User: The target is a PKD domain-containing protein from Actinomadura.

Target sequence: MFVTPPPKTPTADVVAMAWASFELPAPSPHTNPSGRSWVALPTYLWVDPSGWRPLRARAAVDGQTVTMTGTPRRVEWSLGDGAVGCDGPGTPYRPGGPPSNCSYAYRRSGSYTVTATAYYSVSWTCEGACDARGGTYGTFPVSASTSLTVQEIQTRTTG

Starting minibinder sequence: MEVKMNSSEERKEKIKELLKRLAKKMIKFMKGFEKAGFEDSKEAEEMMKQFMEIYEILKKMAQ

Computed backbone of the complex, before any changes:
């Protein structure tokens, strides 16, 4: 009968190293129209899709390789006039492109800070002489903001 | 990719750098909760507990 020798470094230590080296980028928020919109006009909300992908970091110690994975799940938009949750990065405007799946129509004119908060699910796996094969760390927010001036073309309130 | 260094001194310096990166990451996430209006939420509290656990592990490795 053979017993596996105990690992010199706990897997948790290797996970801690991988986690500390791991970076989750802030979203790049955009609107269409950019910088300005109008009351009752649907404003497209989107983040740069190039960052909407699984992100990974690795640590390898004493025959253990831990891979941390951060997966963007959703964006919560704080709009000053309200809030919108979107399950993806939104749809950037393109001529002839698909309609937006992430938009908001302002009810009041004003100067607003538009904040996108991207939520990442974080998990890890371990290959080699590991104490455990994987785990999760839950969900982590990263925020960034842009400005939007909303003007009236037509009021949506009763006149 | 991070790998174990050839000397104890090099390992300690790398861990100290990782501690700095962890602290900056904690601040970034707390600002994210603050901007979203959830700085006092259960989610923010759980994140802080996880960061403190990781911090203590790395701190012990740097000793």

Expert: Every structure here is a computed model, and every verdict on binding is a prediction drawn from the modeled interface, not a measurement.

User: The first candidate is G32N, in the binder's first helix, where the glycine backbone hydrogen-bonds to target S143. What happens?

Expert: The mutation is expected to reduce affinity. The asparagine rests against target V142, but the bond to S143 disappears, as does the salt bridge from binder K25 to target E23. The helix may sit too close to the target here for a side chain of this size. The starting design remains the reference.

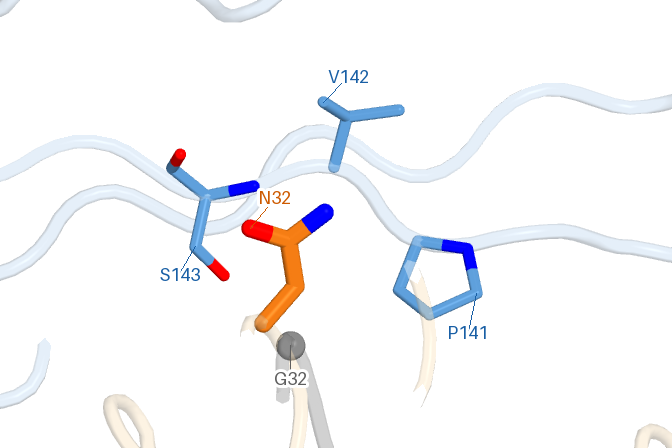
G32N beside target P141, V142 and S143, with the old side chain in gray, the new one in orange and target residues in blue. Throughout, dashed lines are the polar contacts of just the one model drawn; the discussion ignores those that don't recur across predictions.

User: What about M61H, near the end of the second helix? The methionine lies against target D13 and M17.

Expert: Predicted binding is improved, and this candidate becomes the reference. Histidine keeps those contacts and adds a hydrogen bond to D13, while binder V3 gains backbone pairing with target R58. A ring that can both pack and donate a hydrogen bond plausibly suits a spot where an acid neighbors a methionine.

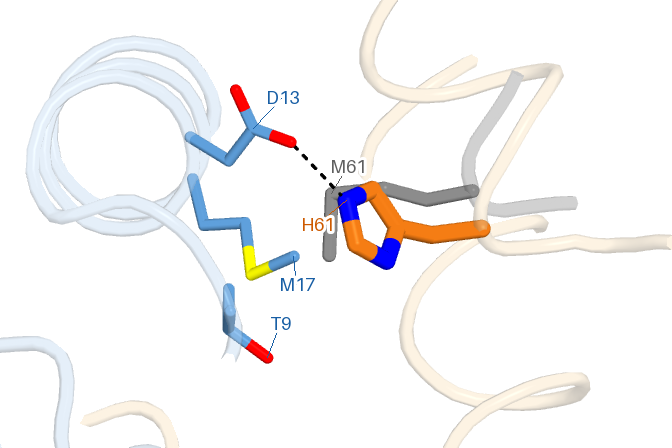
M61H with target T9, D13 and M17.

User: In the first helix, I15 also touches target M17. How does I15L fare?

Expert: It is expected to hurt, so I15 stays. Leucine still meets M17, and the contacts do not explain the loss.

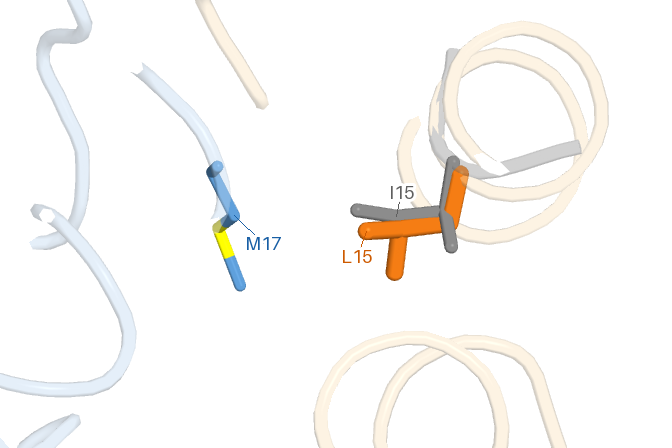
I15L next to target M17.

User: M1Q changes the start of the binder's short strand. The methionine contacts target S21, E23 and A57, and its backbone pairs with target R58.

Expert: Predicted binding is essentially unchanged, and the reference keeps M1. Glutamine gives up the packing but preserves the pairing with R58, which suggests that the backbone matters more than the side chain here.

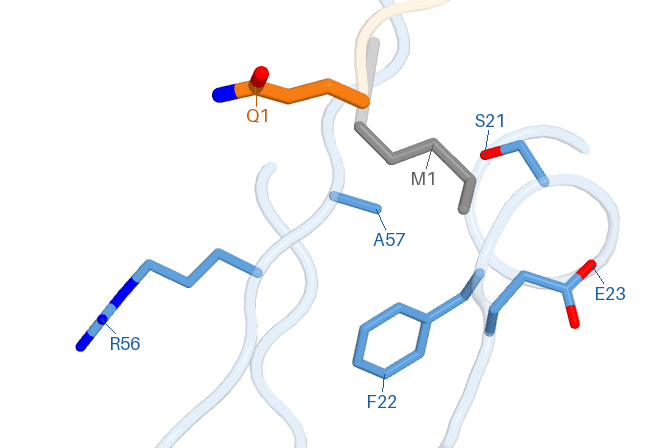
M1Q among target S21, F22, E23, R56 and A57.

User: In the current reference, G32 only grazes target S143. What does G32E do?

Expert: This mutation is expected to reduce affinity and is not kept. Glutamate lies against target V142 and S143 and hydrogen-bonds to both the side chain and backbone of S143. As with asparagine, fitting a larger polar group into this spot may cost more than the new contacts return.

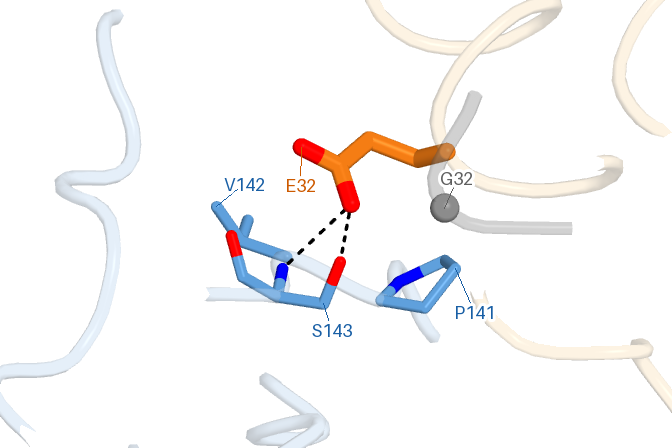
G32E with target P141, V142 and S143.

User: Next is Q50L in the second helix, where the glutamine makes only light contact with target Y137 and F140.

Expert: Predicted binding is sharply reduced, and Q50 stays. The candidate cannot be placed on the target with confidence, so there are no new contacts to read. In the starting model Q50 hydrogen-bonds to the backbone of Y137, which leucine's side chain cannot do, but its light contact in the reference hardly explains so large a drop.

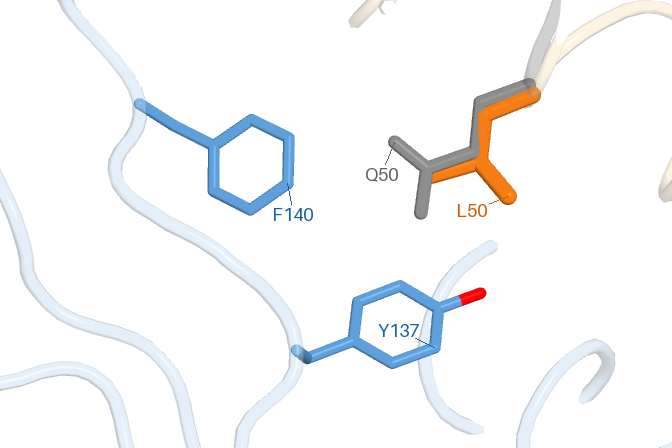
Q50L laid onto the earlier design's pose, near target Y137 and F140.

User: Consider R21T+F38Y+M47Q. In the first helix, R21 rests on target S21, hydrogen-bonds to its backbone and forms a salt bridge with target E23. Loop residue F38 skims target Y119, and M47 in the second helix leans on target F140.

Expert: Together they are expected to hurt, and none is carried forward. Binder T21 loses the arginine's interactions and only brushes target A20, while binder Y38 still skims Y119. Binder Q47 stays against F140 and adds a hydrogen bond to the backbone of target T139. The lost arginine contacts or the more polar group beside F140 could be responsible, but no single mutation can be blamed.

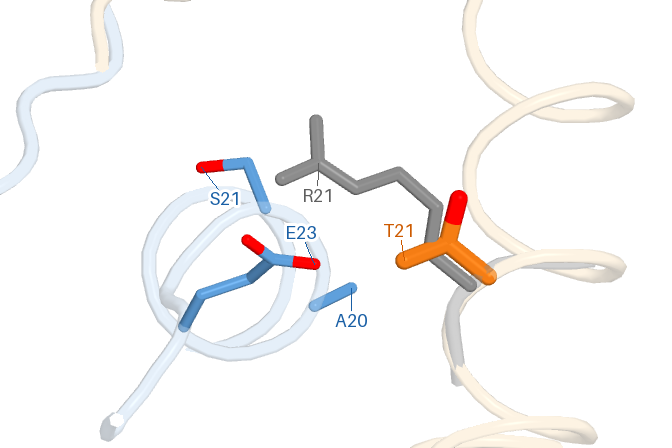
R21T with target A20, S21 and E23.

User: What happens with H61Q? The histidine hydrogen-bonds to target D13 and sits against both D13 and M17.

Expert: A large loss of affinity is expected, so H61 remains. Glutamine still touches D13, but it bonds to the backbone instead and no longer reaches M17. The salt bridge from binder R11 to target D62 also goes. Methionine and histidine both cover M17, so this position probably needs that packing, and a hydrogen bond alone is a poor substitute.

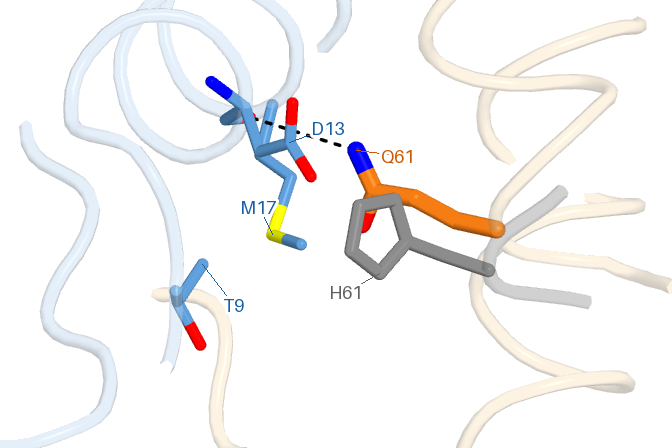
H61Q with target T9, D13 and M17.

User: L58D is also in the second helix. The leucine nestles against target A16 and M17.

Expert: It is expected to hurt badly and is set aside. The modeling finds no reliable binding pose. A likely reason is that aspartate puts a charge against a nonpolar patch of the target helix, where it would shed water with little compensation.

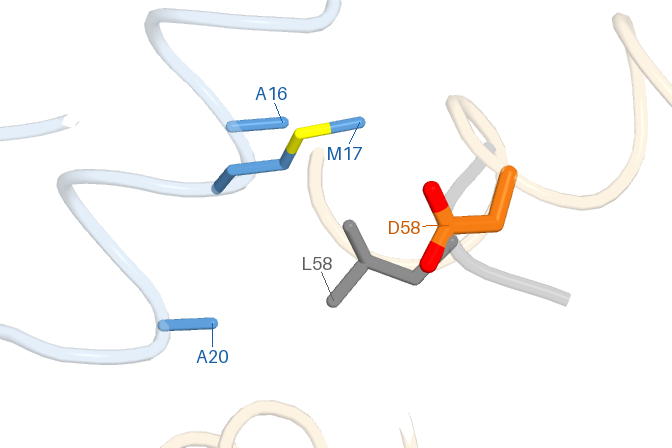
L58D laid onto the earlier design's pose, beside target A16, M17 and A20.

User: How about L18A? This leucine in the first helix covers target M17, A20 and S21.

Expert: Predicted binding is greatly reduced, again without a trustworthy pose, and the reference keeps L18. Alanine favors helices but is probably too short to supply the nonpolar surface that leucine presses against the target.

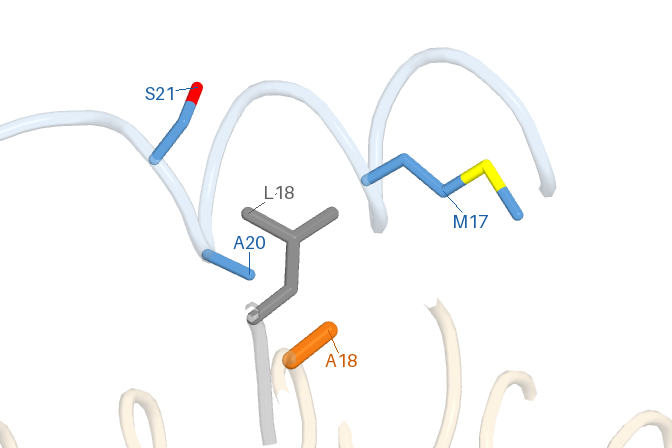
L18A with target M17, A20 and S21.

User: K35L lies at the far end of the first helix, where the lysine rests on target T115.

Expert: The mutation is expected to enhance affinity, making this the new reference. Binder L35 contacts target S143, and its backbone hydrogen-bonds to T115. Binder F38 and M47 also settle against target P141. A compact, uncharged side chain may let this end of the binder sit more snugly on the target's strands.

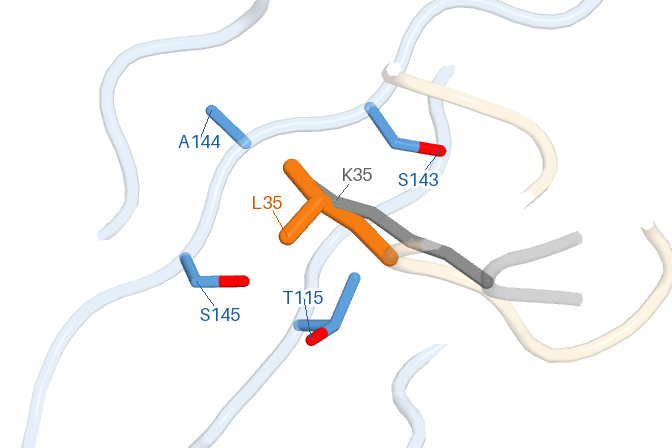
K35L with target T115, S143, A144 and S145.

User: Now take M1Q+V3L+F38E. In the strand, M1 touches target S21 and pairs with the backbone of target R56 and R58, while V3 touches target A59 and pairs with target R58 and A60. In the loop, F38 lies against target P141.

Expert: Predicted binding is improved, and all three mutations enter the reference. Binder Q1 keeps the R58 pairing, contacts target F22 and A57, and hydrogen-bonds to the backbone of target E23. Binder L3 retains the valine's contacts and also reaches target M17. Binder E38 trades P141 for a hydrogen bond to target Y119, and binder K28 gains a salt bridge with E23.

M1Q alone makes little predicted difference on an earlier reference. The longer reach of L3 or the polar contact of E38 may therefore contribute, but their effects cannot be separated.

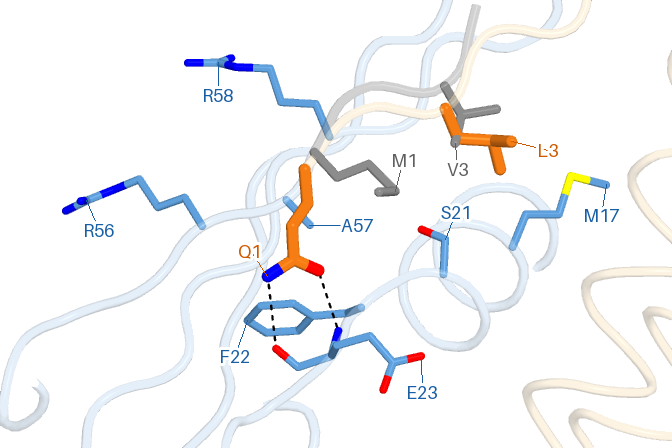
M1Q+V3L with target M17, S21, F22, E23, R56, A57 and R58.

User: What does L18N do? The leucine still covers target M17, A20 and S21.

Expert: It is expected to reduce affinity sharply and is not adopted. Asparagine touches only A20. Binder I15 also loses target M17, and binder R11 loses its salt bridge with target D62. Together with the alanine result, this suggests that the position needs both bulk and nonpolar character.

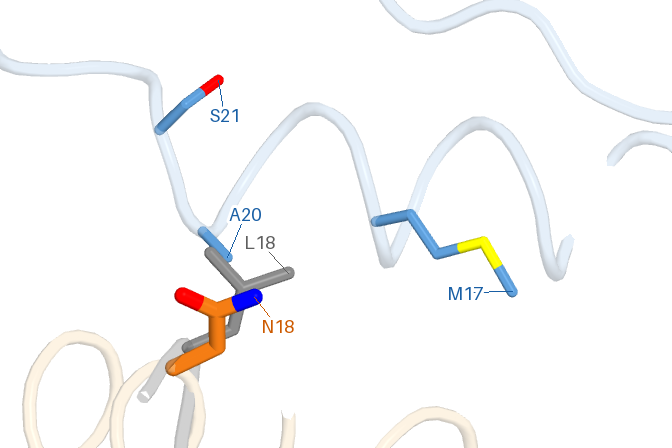
L18N with target M17, A20 and S21.

User: And G32A? Here the glycine lightly touches target T117, P141 and S143.

Expert: Predicted binding is about the same, so the reference keeps glycine. Alanine fits against target P141 and V142, while binder K28 loses its contact with V142. There seems to be room for a methyl group, whereas the larger, polar asparagine and glutamate are disfavored.

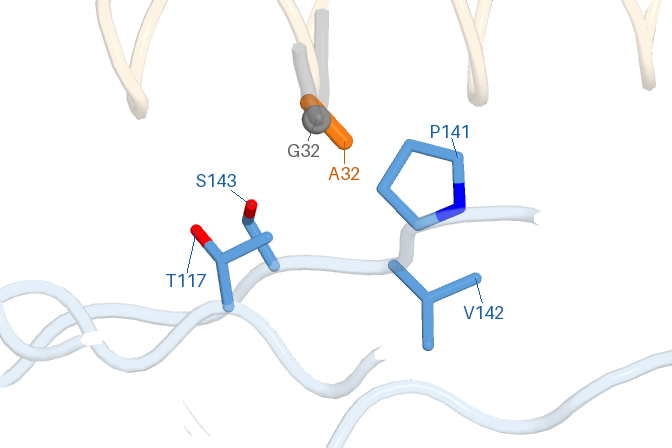
G32A with target T117, P141, V142 and S143.

User: R21K replaces the binder arginine that rests on target S21, bonds to its backbone and forms a salt bridge with target E23.

Expert: It is expected neither to help nor to hurt appreciably, and R21 stays. Lysine only brushes target A20 and E23, so the arginine's interactions appear dispensable, at least when the positive charge remains. This also cautions against blaming R21T alone for the earlier triple mutation's result.

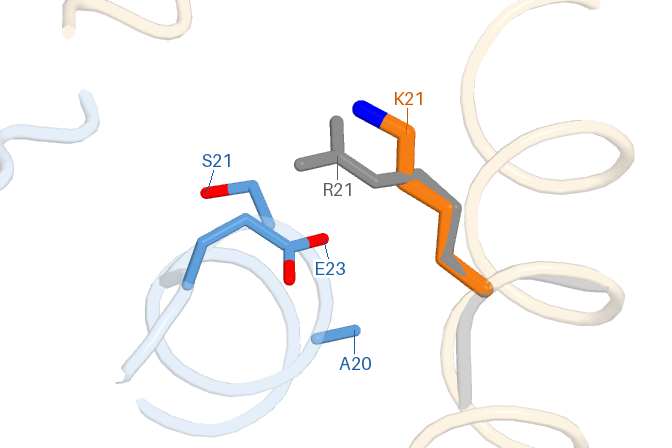
R21K with target A20, S21 and E23.

User: K60, near the end of the second helix, has no consistent contact with the target. What comes of K60R?

Expert: Predicted binding is practically unchanged, and the mutation is not kept. Arginine forms a salt bridge with target D13, but such a pair at the edge of an interface probably gains little over contact with water.

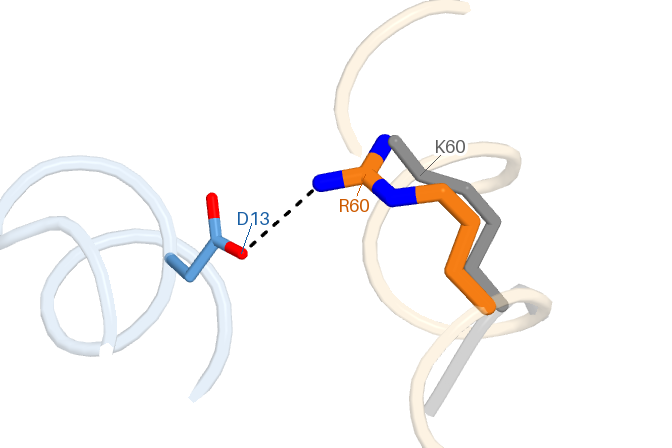
K60R beside target D13.

User: In the binder's strand, K4 just grazes target A60. How does K4I compare?

Expert: No real change in affinity is expected, and K4 stays. Isoleucine also just grazes A60. Side chains alternate between the faces of a strand, so this one likely points away from the surface that binder L3 occupies.

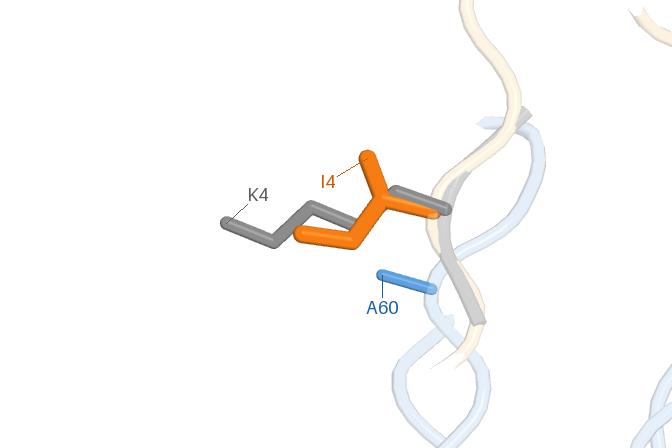
K4I near target A60.

User: What about K25Q in the first helix? The lysine lies along target W19 and A20 and hydrogen-bonds to the backbone of target W19 and F22.

Expert: Predicted binding is reduced, so K25 is retained. Glutamine loses those interactions and only skims target F22, E23 and L24. Lysine probably fits because its long chain packs while its charged tip reaches backbone carbonyls at the end of the target helix. Glutamine is shorter and neutral.

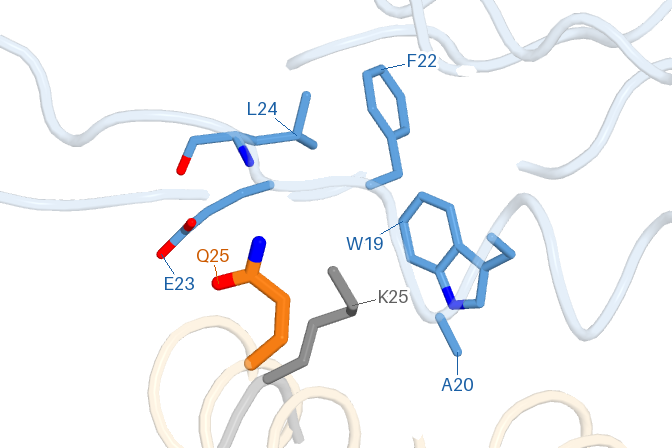
K25Q with target W19, A20, F22, E23 and L24.

User: Which design comes out best overall?

Expert: The best carries M1Q+V3L+K35L+F38E+M61H. Its predicted binding is greatly improved over the start, and its interface is modeled with confidence.

Final sequence: QELKMNSSEERKEKIKELLKRLAKKMIKFMKGFELAGEEDSKEAEEMMKQFMEIYEILKKHAQ

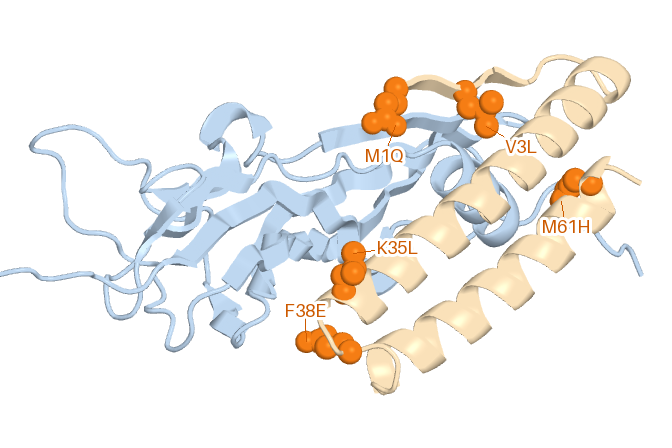
The whole final complex, with the target in pale blue, the binder in pale orange and side chains that differ from the start as orange spheres.

User: What does this target want from a binder?

Expert: The predictions favor nonpolar cover for the target helix around A16, M17 and A20, supplied by binder L18 and L58, with isoleucine preferred to leucine at binder position 15. Beside that patch they favor H61, which packs on target M17 while bonding to target D13, and K25, which reaches the target backbone. Binder Q50 is also worth keeping, though the reason is less clear.

Binder F29, F51 and I54 cover target W19 and nearby residues in the model, but no candidate tests them. At the edges, the predictions favor a strand that pairs with target R58 and A60, leucine at binder position 35, and Q1, L3 and E38 as a set.

They disfavor shrinking L18, putting polar groups at binder positions 18 or 58, using glutamine at 25 or 61, and placing asparagine or glutamate at 32, where glycine or alanine fits. Binder positions 4 and 60 tolerate the changes tried, as does 21 with lysine. An extra hydrogen bond or salt bridge does not by itself improve predicted binding.